# Editing an antibody against LptC

A phenylalanine, set in a strand with an aspartate as its next neighbour, is the landmark of this site on LptC, the periplasmic protein of the lipopolysaccharide export ABC transporter. The target comes from Cytophagales and may be one domain of the protein. The binder is an antibody Fv.

Target sequence: MWGCAREEKKPFQRYEGPQEEIFDVGVKYSEKGKVNVEMTTPVQLRYLNGDKVFPDSVNIVFYDSLGTQITTVRSDSGRYDNAKNIYVVTGNVIVVSILKQEYLYTSELNWNPVTRKVYNDKPNRIVRKRTSDVINGTGLDARQDFSEMSLRKVTGIVTMQ

Starting antibody: VH: QVQLVESGGGSVQPGRSLRLSCEASGFIFEIDNMHWVRQPPGKGLEWVSSIAFLDGTTAYADSVKGRFTISRDNARNSLYLQMNSLRLEDTAFYYCAKPKFPSRSKSSYLEYWGQGTLVTVSS VL: QSVLTQPPSASGTPGQRVTISCSGSSSNIGSQYVYWYQQLPGTAPKLLIYRNNRRPSGVPDRFSGSRSGTSASLAISGLRSEDEADYYCAANDSSLTGKLVFGTGTKVTVL

Here is the predicted structure of the unmutated complex.
Amino acid sequence: MWGCAREEKKPFQRYEGPQEEIFDVGVKYSEKGKVNVEMTTPVQLRYLNGDKVFPDSVNIVFYDSLGTQITTVRSDSGRYDNAKNIYVVTGNVIVVSILKQEYLYTSELNWNPVTRKVYNDKPNRIVRKRTSDVINGTGLDARQDFSEMSLRKVTGIVTMQ
Amino acid sequence: QVQLVESGGGSVQPGRSLRLSCEASGFIFEIDNMHWVRQPPGKGLEWVSSIAFLDGTTAYADSVKGRFTISRDNARNSLYLQMNSLRLEDTAFYYCAKPKFPSRSKSSYLEYWGQGTLVTVSS
Amino acid sequence: QSVLTQPPSASGTPGQRVTISCSGSSSNIGSQYVYWYQQLPGTAPKLLIYRNNRRPSGVPDRFSGSRSGTSASLAISGLRSEDEADYYCAANDSSLTGKLVFGTGTKVTVL
Repeated sequence: MWGCAREEKKPFQRYEGPQEEIFDVGVKYSEKGKVNVEMTTPVQLRYLNGDKVFPDSVNIVFYDSLGTQITTVRSDSGRYDNAKNIYVVTGNVIVVSILKQEYLYTSELNWNPVTRKVYNDKPNRIVRKRTSDVINGTGLDARQDFSEMSLRKVTGIVTMQ
Repeated sequence: QVQLVESGGGSVQPGRSLRLSCEASGFIFEIDNMHWVRQPPGKGLEWVSSIAFLDGTTAYADSVKGRFTISRDNARNSLYLQMNSLRLEDTAFYYCAKPKFPSRSKSSYLEYWGQGTLVTVSS
Repeated sequence: QSVLTQPPSASGTPGQRVTISCSGSSSNIGSQYVYWYQQLPGTAPKLLIYRNNRRPSGVPDRFSGSRSGTSASLAISGLRSEDEADYYCAANDSSLTGKLVFGTGTKVTVL
């Protein structure tokens, strides 16, 4: 009787796809019993190494101590780098400072929730609705609620009438 | 609480014009995609038009292209539909609607709807 | 403009299961997410099913959706008198520059 090749032992191939898909994700971050950040997305993909990918839109709302929305962030997609504890949101990123009437437009933001900092090395366009100022600059450093922010290299300021 | 309230419907003769308004609240209007959908009385839903927040790109159903114009006024949180050269077949309830998230076109499902405003085109 | 085809009516008695089909093409249902809307008499449509088979918060689990090939289906189990409504499928269509297309609609009657 022939020796059957009943089972060819294949080399181990690392599965690199997602381990979990979660829909209509809402994550609330609280401080002193009050929600101060809410992140929502239609889809979350979680990987074995703890990385997350948000292939559809990411929406983040920041609240003050009274529960008032103060700042919102939206992007086309995002990810979470578990090794670095950094969220990265990408694609048509818009930050709205509601009370300031300020809009920030950029392609990417990095958020480190441990340091509570937001930053990028990308072009940024800031529109101040009250004054019609448009400020362009490369490199952003901000607090996570955008109460303070700066551009490392301002490249233009235009007042539109 | 998202709210969308249509107004501006009424009765008009064929060939005339009418402008619909949709007043929005409960979300940041200027970073959201907006749609018009119509429904003739006793008939089905027909998508009419959309306007994207990113670049203001508009799209229209073939049945209204060249006659209808969608626009928005972000300062007033208002969406508009200018309807010119109205025809009998334009008689319908007109709804404004939006998706849950301000996504690109892949998430065009319409989760929030207004109550509708009736447009009647008759001689 | 494309349209998705549904039966014009369906009916059942309380407690029964009613199934509504939705037929499309490779450019819409075959490659895009399917949505379902419920429209009670005299009201605006309400999102019932999204992403083929997901329910928004507040939609009972007796509503379920599926997609296979270029067709989709909505099932209503445990039929109740309040389910008497018009039901529409919808999908984006890649051949129409991202436009939304609706089904022809199905009137569900509870006998």

Every structure here is predicted, and every effect comes from a computed rating of the interface rather than a measurement. Numbering runs sequentially along each chain, not by an antibody scheme. Each step edits the best design so far, called the parent sequence.

## Step 1

Q: What follows from heavy-chain I31Y with light-chain R54F?

A: Predicted binding is greatly reduced. In the parent sequence, heavy-chain I31 in CDR-H1 rests against target I94, and light-chain R54 in CDR-L2 against target F23. The variant cannot be placed reliably, so its contacts are unknown. Either aromatic ring might fit poorly.

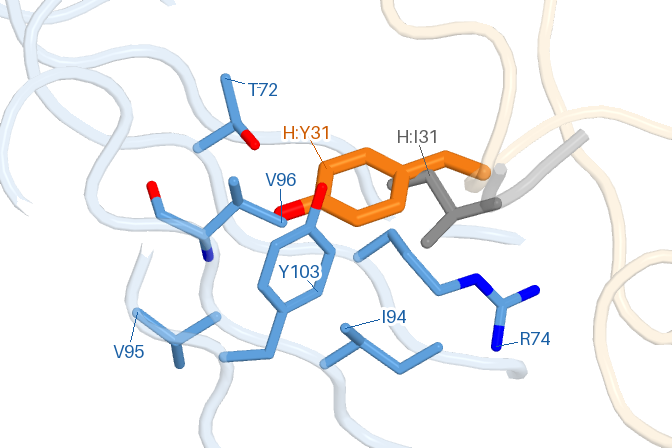
Heavy-chain I31Y is overlaid on the earlier pose near target R74, I94 and V96, with the old side chain gray, the new orange and target residues blue. In every panel, a dashed line is a polar contact in that particular model; the text counts only contacts that most of the models share.

## Step 2

Q: How does heavy-chain F53I/F101W with light-chain Y50F fare?

A: It underperforms badly in silico, with no dependable pose. Heavy-chain F53 in CDR-H2 normally lies against target R74, and F101 in CDR-H3 covers target T40, T41, P42 and N59. Light-chain Y50, a framework residue, hydrogen-bonds to target D24, which phenylalanine cannot do. No single edit can be blamed.

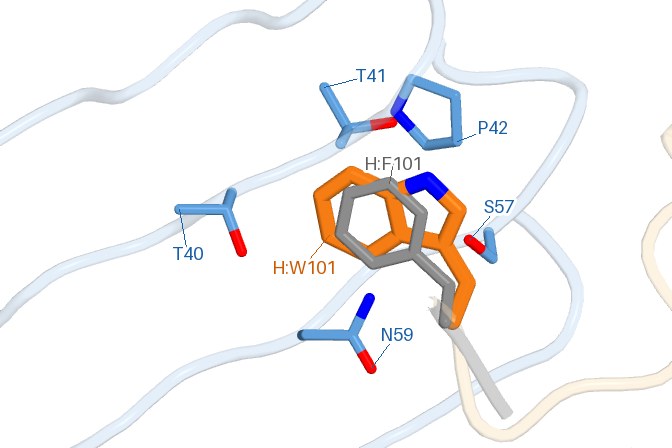
Heavy-chain F101W is shown with target T40, T41, P42 and N59.

## Step 3

Q: What does heavy-chain E30V/P102W do?

A: The predicted effect is strongly negative, and the pose is uncertain. Heavy-chain E30 has a salt bridge to target K129 and a hydrogen bond to target Y103; a valine side chain can make neither. Heavy-chain P102 hydrogen-bonds through its backbone to target R74, and replacing this rigid residue may reshape CDR-H3.

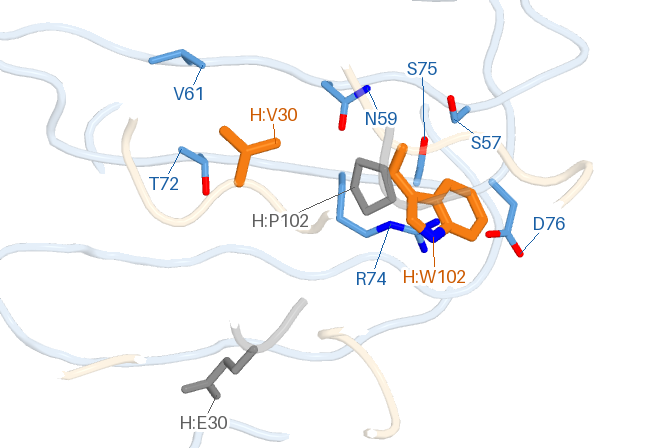
Heavy-chain P102W and E30V appear with target S57, N59 and R74.

## Step 4

Q: What comes of heavy-chain F53A/F101L?

A: The variant is far inferior by the score. Both edits remove aromatic rings, one from target R74 and one from the patch around target P42. Smaller side chains plausibly leave these surfaces uncovered, though there is no trustworthy pose to confirm it.

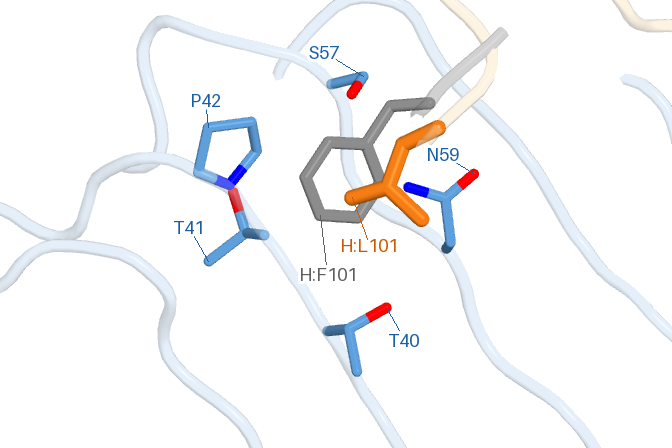
Heavy-chain F101L is overlaid on the earlier pose beside target T40, P42 and N59.

## Step 5

Q: And heavy-chain F53E/F101L/R104H?

A: Predicted binding falls sharply, and no reliable placement emerges. Glutamate could in principle pair with target R74, but the same two rings are gone. Histidine, short and mostly neutral, is also unlikely to keep the salt bridge from heavy-chain R104 to target D76.

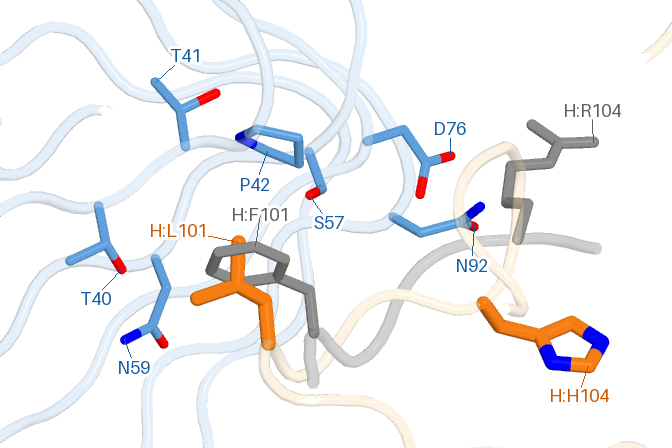
Heavy-chain F101L and R104H are shown with target T40, P42, N59 and D76.

## Step 6

Q: What happens with heavy-chain F101L and light-chain R51H?

A: The predicted effect is heavily negative, with the pose unresolved. Light-chain R51 in CDR-L2 lies against target F23 and forms a salt bridge with target D56, a double role histidine may not fill. Heavy-chain F101L recurs in three poor variants, which casts suspicion on it, but it never appears alone.

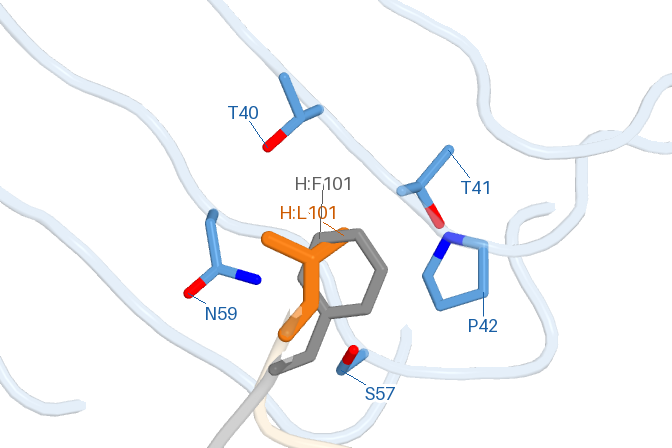
Heavy-chain F101L is drawn among target T40, T41, P42 and N59.

## Step 7

Q: How does heavy-chain I28N/R104F compare with the parent sequence?

A: It is much inferior by the score and lacks a credible pose. Heavy-chain I28 sits on target T72 and V96, a largely nonpolar surface that probably suits asparagine less. Phenylalanine at heavy-chain 104 gives up the charge pairing with target D76.

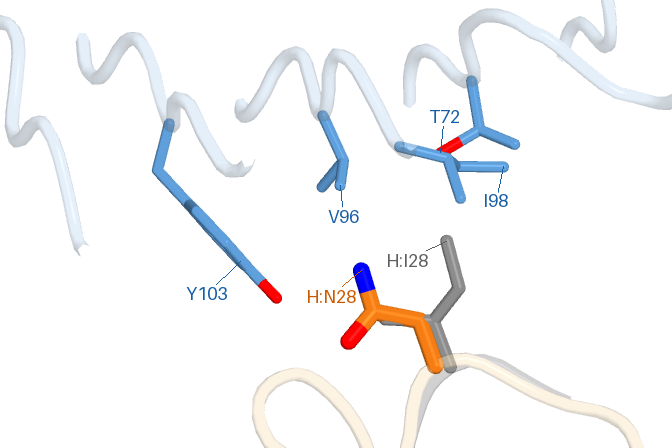
Heavy-chain I28N is overlaid on the earlier pose near target T72, V96 and Y103.

## Step 8

Q: What is the result of heavy-chain R104K/Y109R?

A: Predicted binding is improved. Heavy-chain K104 still touches target D76, though without the salt bridge. Heavy-chain Y109 had no persistent contact, whereas R109 forms a salt bridge with target D24. Elsewhere, heavy-chain F101 leaves target N59, and light-chain R51 loses its bridge to target D56.

The new charge pair may outweigh these losses, but neither edit is isolated. Both enter the parent sequence.

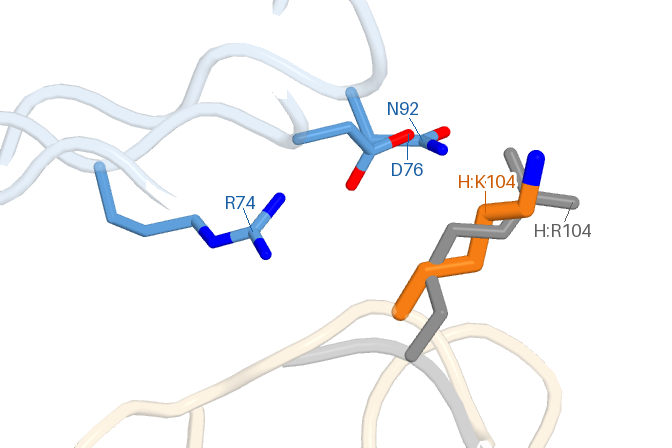
Heavy-chain R104K is shown with target R74, D76 and N92.

## Step 9

Q: What about heavy-chain S108L with light-chain Y50P/R54Q?

A: This variant outperforms the parent sequence in silico. Light-chain Y50 touched target F23 and hydrogen-bonded to target D24, and light-chain R54 touched F23; neither replacement holds a lasting contact. Heavy-chain 108 has none before or after. The contacts therefore do not explain the gain. All three edits are carried forward.

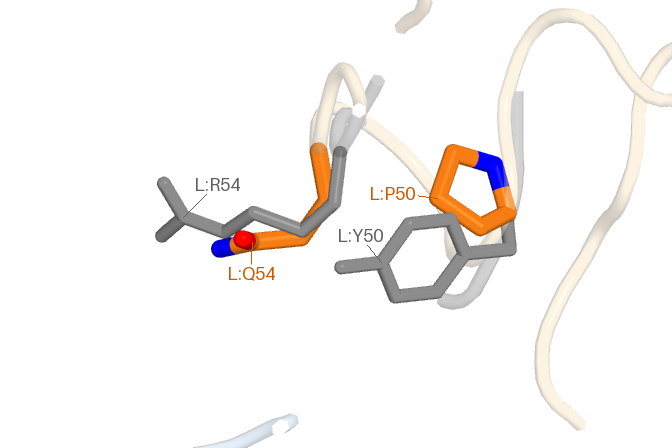
Light-chain Y50P and R54Q are shown with the old binder overlaid on the new pose, and no target residue near enough to draw.

## Step 10

Q: How does heavy-chain S105K with light-chain R51K turn out?

A: Predicted binding is much reduced. Heavy-chain S105 grazed target D56, while K105 finds no regular partner. Light-chain K51 leaves target F23 and only brushes target V43, and heavy-chain S103 loses its hydrogen bond to D56. Lysine keeps arginine's charge but lacks its flat guanidinium group, which may matter beside an aromatic ring.

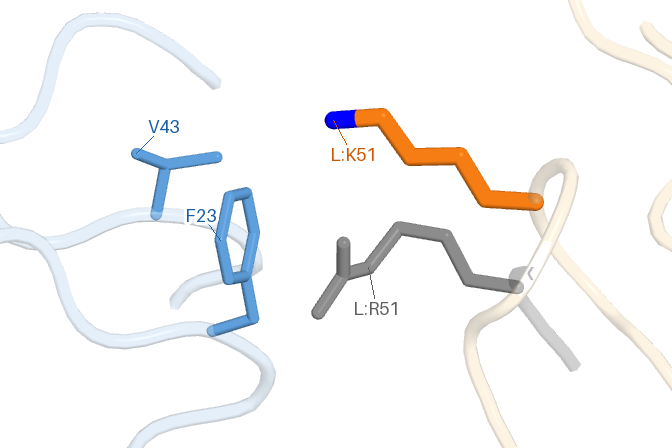
Light-chain R51K appears with target F23 and V43.

## Step 11

Q: What is the effect of heavy-chain S105Y with light-chain P50Y?

A: The predicted effect is negative. Heavy-chain Y105 presses on target D56 more fully than serine did, and the restored light-chain Y50 reaches target D24, which proline did not. The pose shifts, bringing heavy-chain S50, A52 and T57 against target W2. More contact need not mean a better fit; the added bulk may displace the antibody.

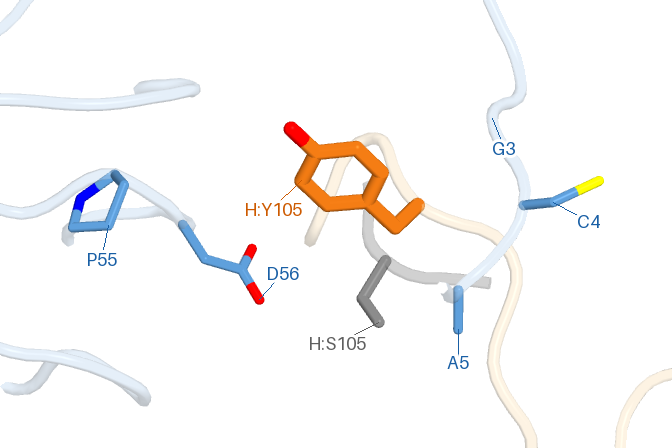
Heavy-chain S105Y is shown with target C4, P55 and D56.

## Step 12

Q: Where does heavy-chain I28T/S105G with light-chain T97G land?

A: It underperforms by a wide margin in silico. Heavy-chain T28 keeps isoleucine's contact with target V96, and G105 loses serine's faint touch on target D56. Light-chain 97 in CDR-L3 stays out of steady contact, while light-chain Q54 gains target F23. Such small changes hardly explain the drop, although two glycines might loosen the loops.

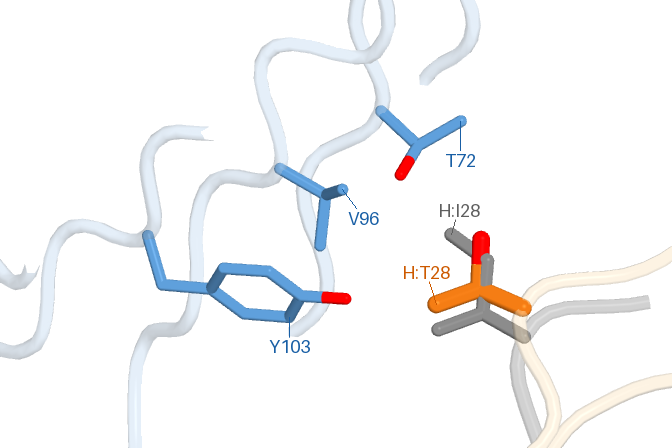
Heavy-chain I28T is drawn with target T72, V96 and Y103.

## Step 13

Q: What does heavy-chain P102T with light-chain R51S bring?

A: The variant is inferior by the score. In this parent sequence, the backbone of heavy-chain P102 hydrogen-bonds to target S57; threonine merely skims S57 and D56. Light-chain S51 gives up target F23 and just grazes target D24. Light-chain Q54 picks up F23, apparently without making up for the losses.

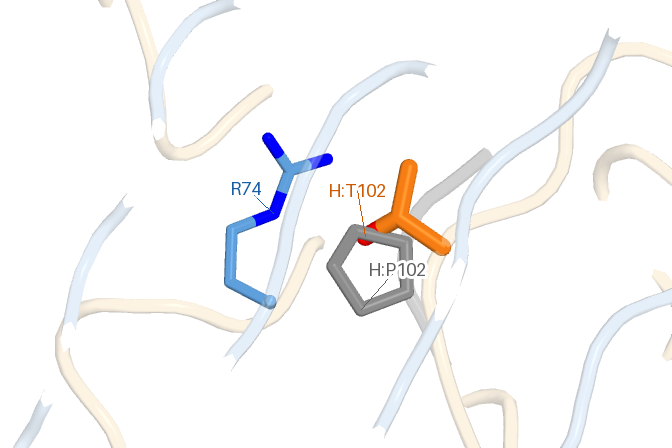
Heavy-chain P102T is shown near target R74.

## Step 14

Q: How does heavy-chain E30I/L54N perform?

A: Predicted binding is reduced. Heavy-chain I30 still lies against target Y103 but cannot form glutamate's salt bridge with target K129. In CDR-H2, heavy-chain N54 makes only glancing contact with target N92, where leucine sat firmly. Heavy-chain I31 gains target R74, but the lost charge pair and looser packing plausibly count for more.

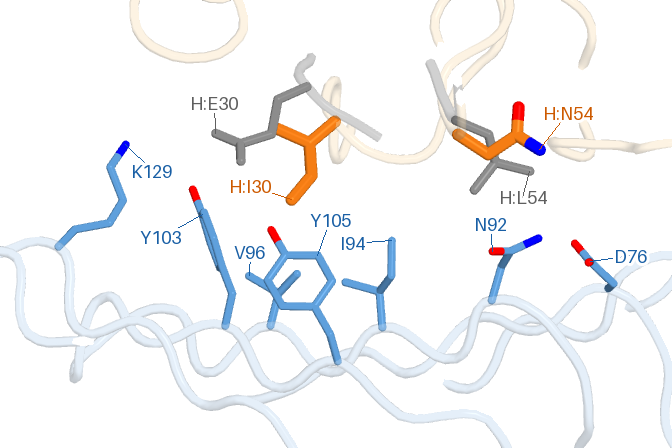
Heavy-chain E30I and L54N appear with target N92, Y103 and K129.

## Step 15

Q: What results from heavy-chain L54P with light-chain R51G?

A: The predicted effect is strongly negative, and the antibody has no convincing pose. The edits remove the leucine on target N92 and the arginine on target F23. Proline restricts a backbone and glycine frees it, so either loop may also change shape.

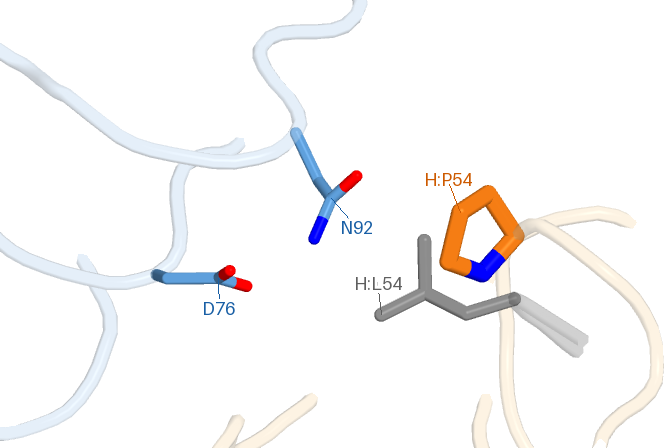
Heavy-chain L54P is shown with target D76 and N92.

## Step 16

Q: What follows from heavy-chain S107Y with light-chain Y33M?

A: The variant is superior by the score. Heavy-chain S107 has no steady contact in the parent sequence, but Y107 spans target F23, P42, V43 and D56. Light-chain M33 in CDR-L1 keeps tyrosine's contact with F23. Heavy-chain S103 loses its hydrogen bond to D56, and heavy-chain K104 leaves target D76.

A ring covering this mostly nonpolar patch is the likeliest source of the gain, though the methionine may contribute. Both edits are kept.

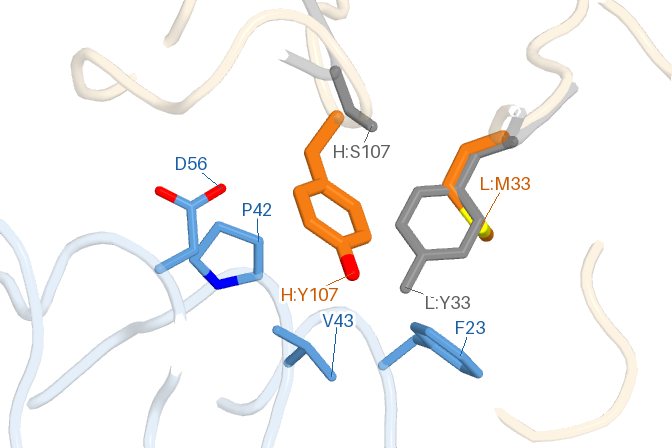
Heavy-chain S107Y and light-chain Y33M are shown with target F23, P42, V43 and D56, the old binder overlaid on the new pose.

## What the predictions favor

The best design carries heavy-chain R104K/S107Y/S108L/Y109R and light-chain Y33M/Y50P/R54Q. It far outperforms the starting antibody in silico, and its interface is predicted with confidence.

Final antibody: VH: QVQLVESGGGSVQPGRSLRLSCEASGFIFEIDNMHWVRQPPGKGLEWVSSIAFLDGTTAYADSVKGRFTISRDNARNSLYLQMNSLRLEDTAFYYCAKPKFPSKSKYLRLEYWGQGTLVTVSS VL: QSVLTQPPSASGTPGQRVTISCSGSSSNIGSQMVYWYQQLPGTAPKLLIPRNNQRPSGVPDRFSGSRSGTSASLAISGLRSEDEADYYCAANDSSLTGKLVFGTGTKVTVL

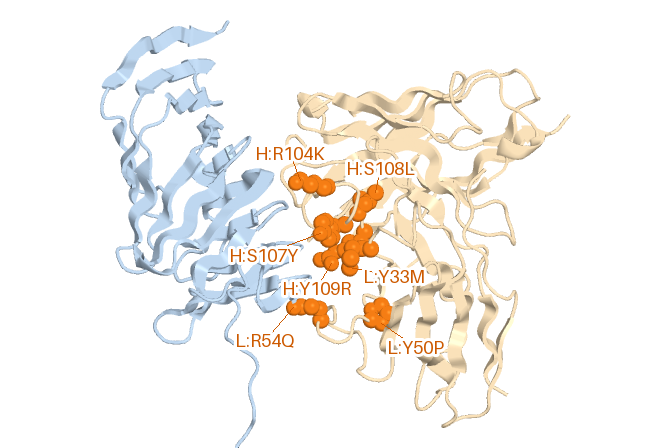
The whole final complex shows the target in pale blue, the binder in pale orange and the changed side chains as orange spheres.

Around target F23, the predictions favor side chains large enough to cover the ring: heavy-chain Y107 and light-chain M33, R51 and Q54. They favor positive charge at target D24, from heavy-chain R109 and light-chain R51, and negative charge at target K129, from heavy-chain E30.

Aromatic heavy-chain F101 covers target T40 and N59, while heavy-chain F53 covers target R74 and I94. Aliphatic heavy-chain I28, I31 and L54 meet target T72 and V96, I94, and N92, respectively. Heavy-chain P102 and K104 supply backbone-mediated hydrogen bonds to target P55, D56 and S57.

The predictions argue against replacing light-chain R51, even with lysine, swapping out heavy-chain F53 or F101, making heavy-chain 30 nonpolar or heavy-chain 28 polar, or altering heavy-chain L54, P102 or S105. Since edits always come in groups, these cautions reflect recurring patterns rather than isolated effects.